User: How does this antibody Fv sit on its target, the bacterial antitoxin HicB?

Target: MIKYKGYIGHFTFDEKTNLFQGRVANTHDLITFQGKSVKETQQAFQDAIDEHLDWCKKYGKELQKPFSTGY

Starting design: VH: EVQLVESGGGLVQPGGSLKLSCAASGFRFYSFEMNWVRQAPGKGLEWVARIGDQANGSDTYYADSVKDRFTISRDDSKNTAYLQMNNLKTEDTAVYYCARKAYTVGPGLRYWGQGTLVTVSS VL: QTVVTQEPSLTVSPGGTVTLTCGSSTGAITDGHPVNWVQQKPGQAPRGLIGSTSRSTSGTPARFSGSLLGGKAALTLSGVQPEDEAEYYCLLHGSDSWVFGGGTKLTVL

The predicted pose of the binder on its target:
């Protein structure tokens, strides 16, 4: 698992696509990300979180604090 | 920062062809579905075509108005999507945008380029 | 062929509330049906707005919020600002093809 700004991400390697497939665990919205390497996938996770936060800020949506999770 | 830059627009006669490009940067291009949307002068938006990401086999889909005349493609090594437009008609005159969805599932086309103008006129 | 219908124009005062609707010629829009909204300000490229497919369990209401209203998708703008003056398009997602509505011109007076 990986962490960024209080968000938790999980990713696994998918041999069928030859890509890491990831999702954010502790958000109400479904957020997914992909990468060709562990490094790229970690960066994709951070980019997905930053995009989500920017979106919430721009449209007056209250920033959703990442909830505590047993994940 | 996410950037999409369209190019290849211009003036062409009916029946002619053009190939548009959408150069992408600031994100992992191969992991996103890419879309072309057009806007005729003074009119609304019209979805044209989409091409799936690498994981989904880059499947293609077209609006009925352009099916069999337009071909969407992508080159993930160049971070570029393309729209080959053949047998152009005056009603194809529009600004053509490329657009990308958000990482968040469900929301529509989040990021758009500035567009490239295609004018089909004799 | 699917036609997506929106109000051609609406007017709202600054600070007011307005609801834009988006209807489909093929039937009622339902909870699981993804509808997306796009904003275009005069002379600018379009940009995507948040869809209403997600719910915060503890947040204050968003200034832009989506809902279903009588078989139509709806976008409600609360506390409208002058910079919200724009054309708003809804985008109806099908499995293969996508269809934009005709757009609503929102005037803030």
């Amino acid at each position: 698992m990986i962490k960024y700004k209080g968000y938790i991400g999980h990713f696994t390697f998918d041999e069928k696509t030859n890509l890491f497939q990831g999702r954010v665990a502790n958000t109400h919205d479904l957020i997914t990300f992909q990468g060709k390497s562990v490094k790229e996938t970690q960066q994709a996770f951070q980019d997905a979180i930053d995009e989500h936060l920017d979106w919430c800020k721009k449209y007056g949506k209250e920033l959703q604090k990442p909830f505590s999770t047993g994940y | 920062e996410v950037q999409l830059v369209e190019s290849g627009g211009g003036l062409v006669q009916p029946g002619g062809s053009l190939k548009l490009s959408c150069a992408a940067s600031g994100f992992r291009f191969y992991s996103f579905e890419m879309n072309w949307v057009r806007q005729a002068p003074g009119k609304g938006l019209e979805w044209v075509a989409r091409i799936g990401d690498q994981a989904n086999g880059s499947d293609t889909y077209y609006a009925d108005s352009v099916k069999d005349r337009f071909t969407i493609s992508r080159d993930d090594s160049k971070n570029t999507a393309y729209l080959q437009m053949n047998n152009l008609k005056t009603e194809d005159t529009a600004v053509y945008y490329c657009a990308r969805k958000a990482y968040t599932v469900g929301p529509g086309l989040r990021y758009w380029g500035q567009g490239t103008l295609v004018t089909v006129s004799s | 062929q699917t036609v997506v219908t929106q109000e051609p124009s609406l007017t709202v005062s600054p600070g007011g509330t307005v609801t834009l609707t988006c209807g489909s010629s093929t039937g009622a829009i339902t909870d699981g049906h993804p509808v997306n909204w796009v904003q275009q300000k005069p002379g600018q490229a379009p940009r995507g707005l948040i869809g209403s497919t997600s719910r915060s369990t503890s947040g204050t209401p968003a200034r832009f919020s989506g809902s279903l209203l009588g078989g139509k998708a709806a976008l409600t703008l609360s506390g409208v600002q002058p910079e919200d003056e724009a054309e708003y398009y809804c985008l109806l997602h099908g499995s293969d093809s996508w269809v934009f509505g005709g757009g609503t011109k929102l005037t803030v007076l």

Expert: The structures and outcomes here are computed by a structural model, so they are plausible but untested. With each chain numbered sequentially, heavy-chain CDR-H3 lies against the target's helical residues D47, A48, E51, D54 and W55 and strand residues L30 and F33. CDR-H1 covers the region around target K36 and E40, while the light-chain framework meets target W55 and Y59. This design is the first reference.

User: What does heavy-chain Y103S with light-chain S54Y/S56T do?

Expert: Heavy-chain Y103 rests against target F33, D47, A48 and E51, with a backbone hydrogen bond to E51. The two CDR-L2 serines have no lasting contacts. The variant is predicted to weaken binding. No reliable pose emerges, but serine probably cannot fill the ring's space between strand and helix.

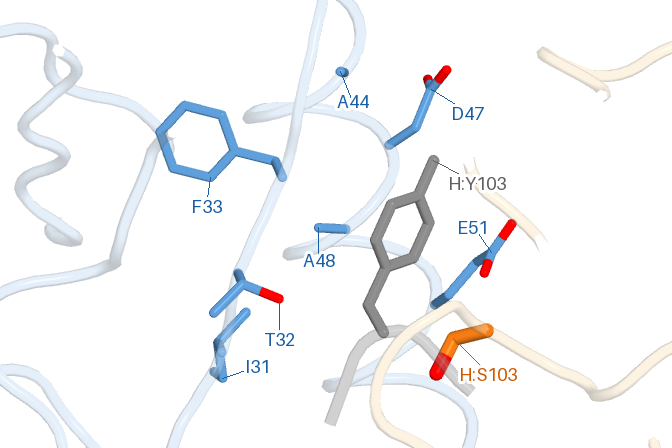
Heavy-chain Y103S is shown with the old side chain gray, the new one orange and target residues, including F33, D47 and E51, blue. Here and below, any dashes link polar atoms that lie close in one sampled model; the text follows the consensus of the predictions, so the two can differ.

User: What about heavy-chain A55N/R110K?

Expert: Heavy-chain A55, in CDR-H2, touches target T17, while R110, in CDR-H3, forms a salt bridge with target D54 and leans on W55. The pair is expected to reduce affinity. Its placement is uncertain. Lysine keeps the charge but lacks arginine's flat end, which may matter beside tryptophan, though either substitution could be responsible.

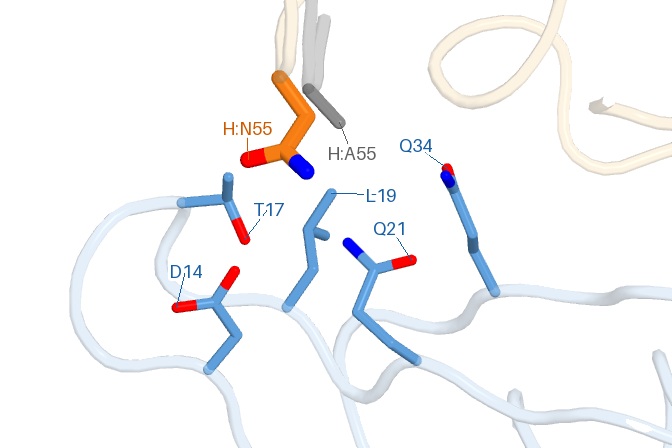
Heavy-chain A55N is overlaid on the reference pose near target T17 and L19.

User: And heavy-chain T104R/R110K?

Expert: Heavy-chain T104, in CDR-H3, touches target D29 and shares W55 with heavy-chain R110. This variant is a poorer predicted binder. There is no dependable structure, so crowding by the long arginine at 104 is only a guess.

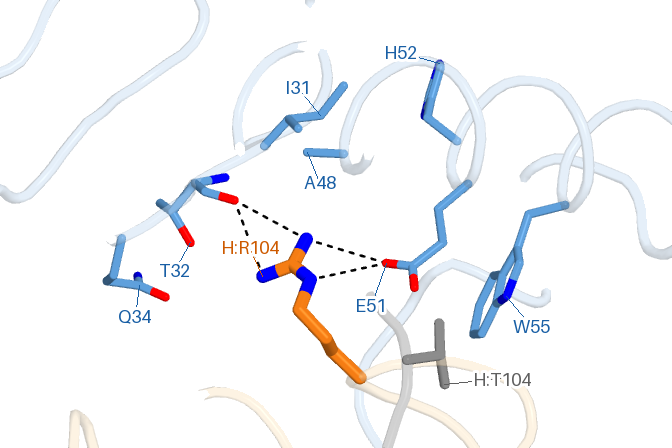
Heavy-chain T104R appears with target I31, H52 and W55.

User: How does heavy-chain T104S/R110Y fare?

Expert: It replaces the same two residues, which contact target D29, D54 and W55. It is predicted to bind far more tightly and becomes the reference. Heavy-chain Y110 lies against target E51 and W55 and hydrogen-bonds to D54, while heavy-chain S104 only grazes target L30, I31, E51 and H52. Tyrosine plausibly offers the helix a broad surface while keeping a polar link, and serine may ease the fit, but their shares cannot be separated.

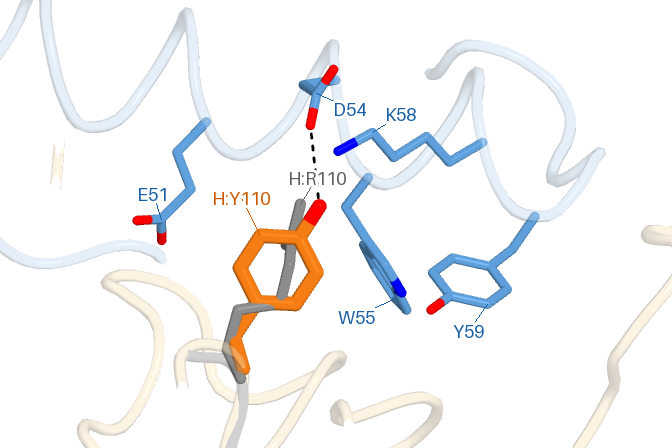
Heavy-chain R110Y appears with target E51, D54 and W55.

User: What happens with heavy-chain Y110R and light-chain H93F?

Expert: Heavy-chain Y110 holds target E51, D54 and W55, whereas light-chain H93, in CDR-L3, has no consistent partner. Predicted binding weakens sharply. The model cannot place this variant reliably, but losing the tyrosine is the likelier cause, since only that residue made steady contact.

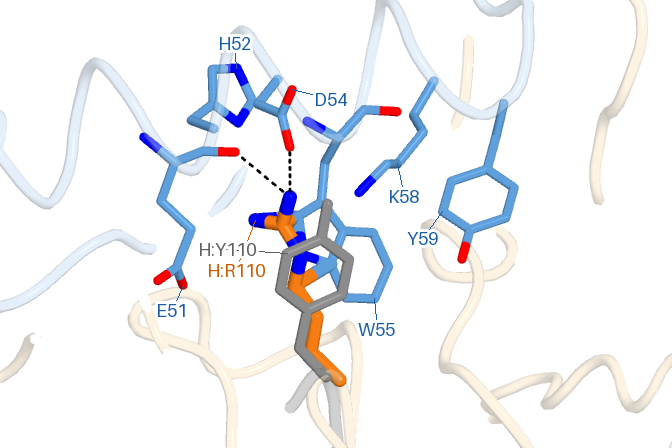
Heavy-chain Y110R is drawn beside target E51, D54 and W55.

User: What about heavy-chain R28F with light-chain P34E?

Expert: Heavy-chain R28, in CDR-H1, touches target E40 and A44 and forms a salt bridge with D47. Light-chain P34, in CDR-L1, makes no stable contact. The pair is expected to enhance affinity, and both substitutions join the reference. Heavy-chain F28 covers target E40, Q43 and A44, and heavy-chain Y30 trades packing on target E40 for G35. Light-chain E34 stays unengaged, so the ring's fit on the helix may more than repay the lost salt bridge.

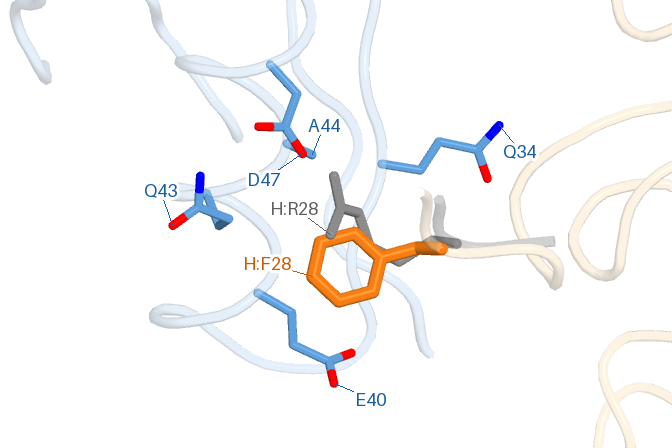
Heavy-chain R28F is shown with target E40, Q43, A44 and D47.

User: And heavy-chain Y30T with light-chain R55Q?

Expert: Heavy-chain Y30, in CDR-H1, sits against target L19, G35 and K36, hydrogen-bonding to E40 and the K36 backbone. Light-chain R55, in CDR-L2, makes a backbone hydrogen bond to target Q64. The variant is a much poorer predicted binder. Heavy-chain T30 merely brushes target K36, and light-chain Q55 has no steady contact. Threonine seems too short to replace tyrosine, although both losses may count.

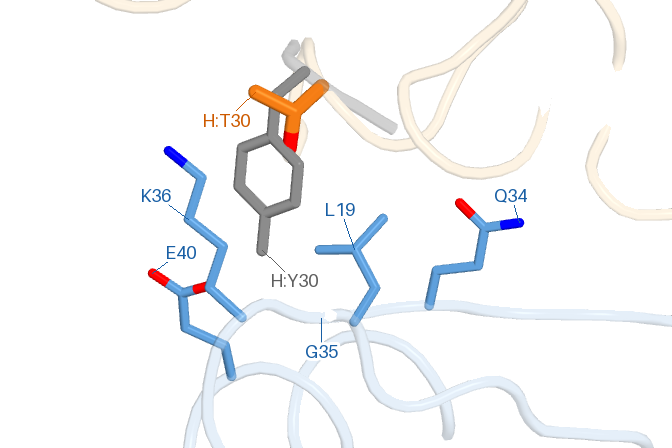
Heavy-chain Y30T appears with target L19, K36 and E40.

User: What does heavy-chain F28T with light-chain S54Y do?

Expert: Heavy-chain F28 lies on target E40, Q43 and A44, while light-chain S54 has no regular partner. The combination is expected to hurt. Light-chain Y54 hydrogen-bonds to target D29 and K61 and packs against them and W55, and light-chain T57 reaches target H28. However, heavy-chain T28 only skims target Q34, and heavy-chain D53 loses its hydrogen bond to that residue. The heavy-chain losses apparently outweigh the new contacts.

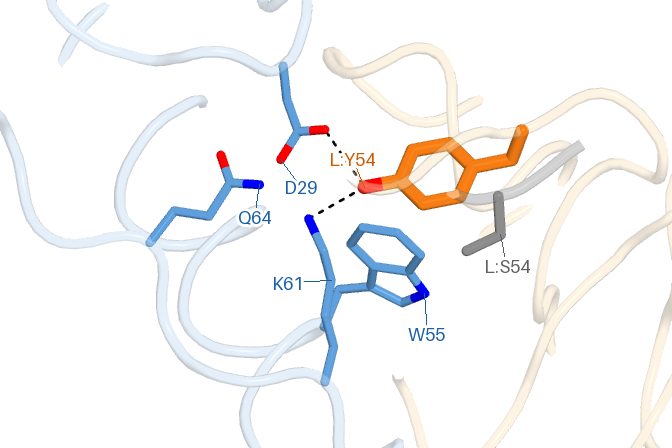
Light-chain S54Y is shown near target D29, W55 and K61, with the reference binder laid onto the new pose.

User: How about heavy-chain Y30W/S104T?

Expert: Heavy-chain Y30 hydrogen-bonds to target K36 and E40, and in this reference heavy-chain S104 does so to target H52. These substitutions are predicted to weaken binding greatly. No trustworthy pose results. Tryptophan is bulkier than tyrosine and lacks its hydroxyl, and threonine adds a methyl group, so either could spoil a close fit.

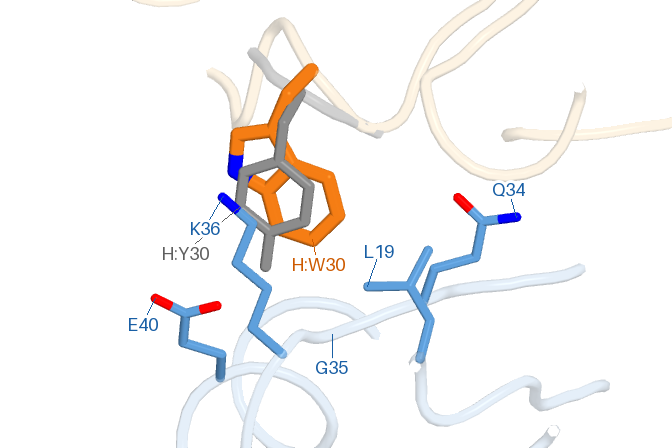
Heavy-chain Y30W is drawn with target L19, K36 and E40.

User: What about heavy-chain Y30S/P107F with light-chain G51I?

Expert: Heavy-chain Y30 occupies the patch around target K36, and heavy-chain P107, in CDR-H3, rests on target W55. Light-chain framework G51 has no lasting contact. Affinity is expected to fall steeply. With the pose unresolved, removal of the tyrosine ring and added bulk at the other two sites are all possible causes.

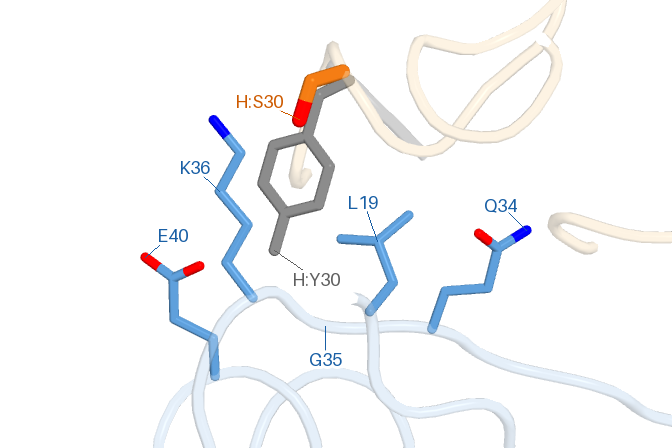
Heavy-chain Y30S is overlaid on the reference pose beside target L19, K36 and E40.

User: And heavy-chain R100E/Y111F with light-chain R55I?

Expert: In CDR-H3, heavy-chain R100 forms a salt bridge with target E51, which heavy-chain Y111 also touches. Light-chain R55 bonds through its backbone to target Q64. The variant is predicted to bind far more weakly. Its contacts are uncertain, but glutamate at 100 would probably repel target E51, and the other substitutions may add to the cost.

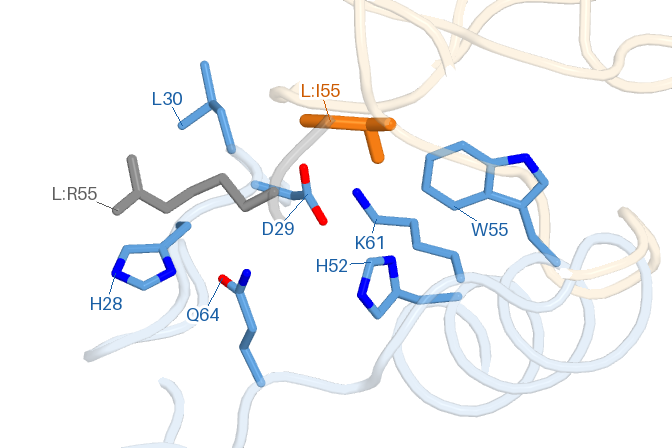
Light-chain R55I is overlaid on the reference pose near target D29, W55 and Q64.

User: What happens with heavy-chain Y30N/D53N and light-chain S54D?

Expert: Heavy-chain Y30 spans target L19, G35, K36 and E40, and heavy-chain D53, in CDR-H2, hydrogen-bonds to target Q34. Light-chain S54 is unengaged. This set is expected to hurt badly. The model settles on no clear arrangement, though the result fits the other replacements of Y30, none of which keeps both ring and hydroxyl.

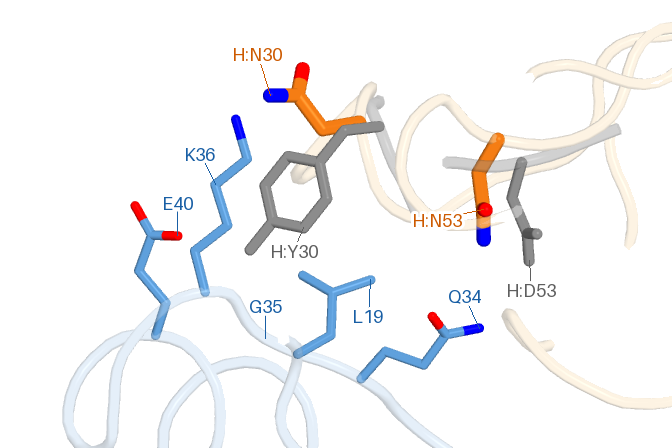
Heavy-chain Y30N/D53N is overlaid on the reference pose with target Q34, K36 and E40.

User: What about heavy-chain Q54L/A102G with light-chain W98A?

Expert: Heavy-chain Q54, in CDR-H2, grazes target L19 and K36, and heavy-chain A102, in CDR-H3, grazes target E51. Light-chain W98, in CDR-L3, has no stable contact. The variant is predicted to strengthen binding and becomes the reference.

Heavy-chain L54 now packs against target L19, while heavy-chain G102 and light-chain A98 add no contacts. Heavy-chain Y103 gains a backbone-to-backbone hydrogen bond with target T32, and heavy-chain S104 meets target I31. In exchange, heavy-chain D53 and V105 release target Q34 and L30, respectively. The leucine pairing may help, and glycine may let the loop resettle, but neither is tested alone.

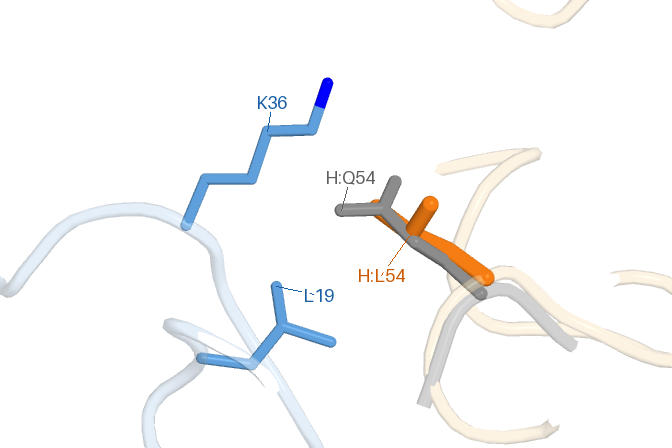
Heavy-chain Q54L appears with target L19 and K36.

User: How does heavy-chain S104N/Y110R fare?

Expert: Heavy-chain S104 touches target I31, and heavy-chain Y110 engages target E51, D54 and W55. This is a poorer predicted binder. The pose shifts, with heavy-chain N104 hydrogen-bonding to target D29 and touching I31. Heavy-chain R110 still meets target E51 and W55, but swaps the D54 bond for a salt bridge to E51. Heavy-chain D53 and V105 regain their contacts, while heavy-chain P107 and light-chain L49 lose theirs with target W55. A looser hold around that tryptophan may explain the cost.

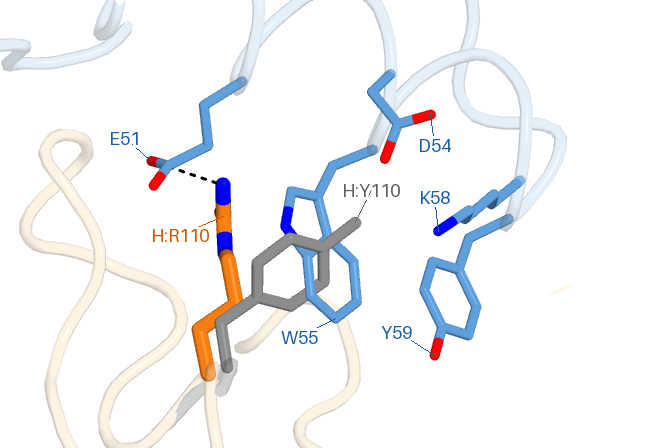
Heavy-chain Y110R is shown beside target E51, D54 and W55.

User: And heavy-chain L54F/Y103H with light-chain S56T?

Expert: Heavy-chain L54 touches target L19, and heavy-chain Y103 sits among target F33, D47, A48 and E51. Light-chain S56 just brushes target L63. The variant is expected to reduce affinity greatly. Yet heavy-chain F54 and H103 keep those contacts, the histidine adds hydrogen bonds to target T32 and E51, and heavy-chain D53 regains target Q34. Light-chain T56 loses only a faint touch. The contacts do not explain this result.

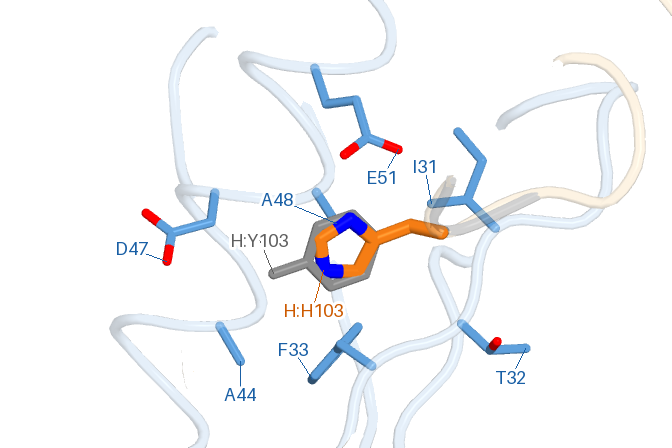
Heavy-chain Y103H is drawn with target T32, F33, D47 and E51.

User: Which design comes out best?

Expert: The best carries heavy-chain R28F/Q54L/A102G/T104S/R110Y and light-chain P34E/W98A. It is predicted to bind far more tightly than the start, with a confidently modelled interface.

Final design: VH: EVQLVESGGGLVQPGGSLKLSCAASGFFFYSFEMNWVRQAPGKGLEWVARIGDLANGSDTYYADSVKDRFTISRDDSKNTAYLQMNNLKTEDTAVYYCARKGYSVGPGLYYWGQGTLVTVSS VL: QTVVTQEPSLTVSPGGTVTLTCGSSTGAITDGHEVNWVQQKPGQAPRGLIGSTSRSTSGTPARFSGSLLGGKAALTLSGVQPEDEAEYYCLLHGSDSAVFGGGTKLTVL

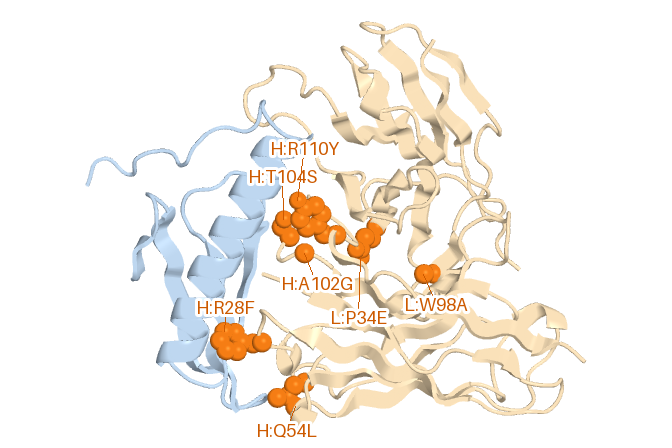
The final complex shows the target in pale blue and the binder in pale orange, with side chains that differ from the start as orange spheres.

User: What does this target want from a binder?

Expert: The predictions favor aromatic heavy-chain residues along the target's acidic helical surface: phenylalanine at 28 over target A44, tyrosine at 103 between target F33 and the helix, and tyrosine at 110 against target D54 and W55. They also favor heavy-chain Y30, with its hydrogen bonds to target K36 and E40, and heavy-chain R100 and Y111 around target E51. A small serine at heavy-chain 104 suits target I31, leucine at heavy-chain 54 suits target L19, and hydrophobic light-chain framework residues L49, I50 and F64 cover target W55 and Y59.

Because the substitutions come in groups, each preference is an inference. On the heavy chain, the predictions argue against replacing the tyrosines at 30, 103 and 110, shrinking 28, enlarging 104, or putting an acid at 100. They also discourage trading aromatic packing for extra hydrogen bonds or salt bridges.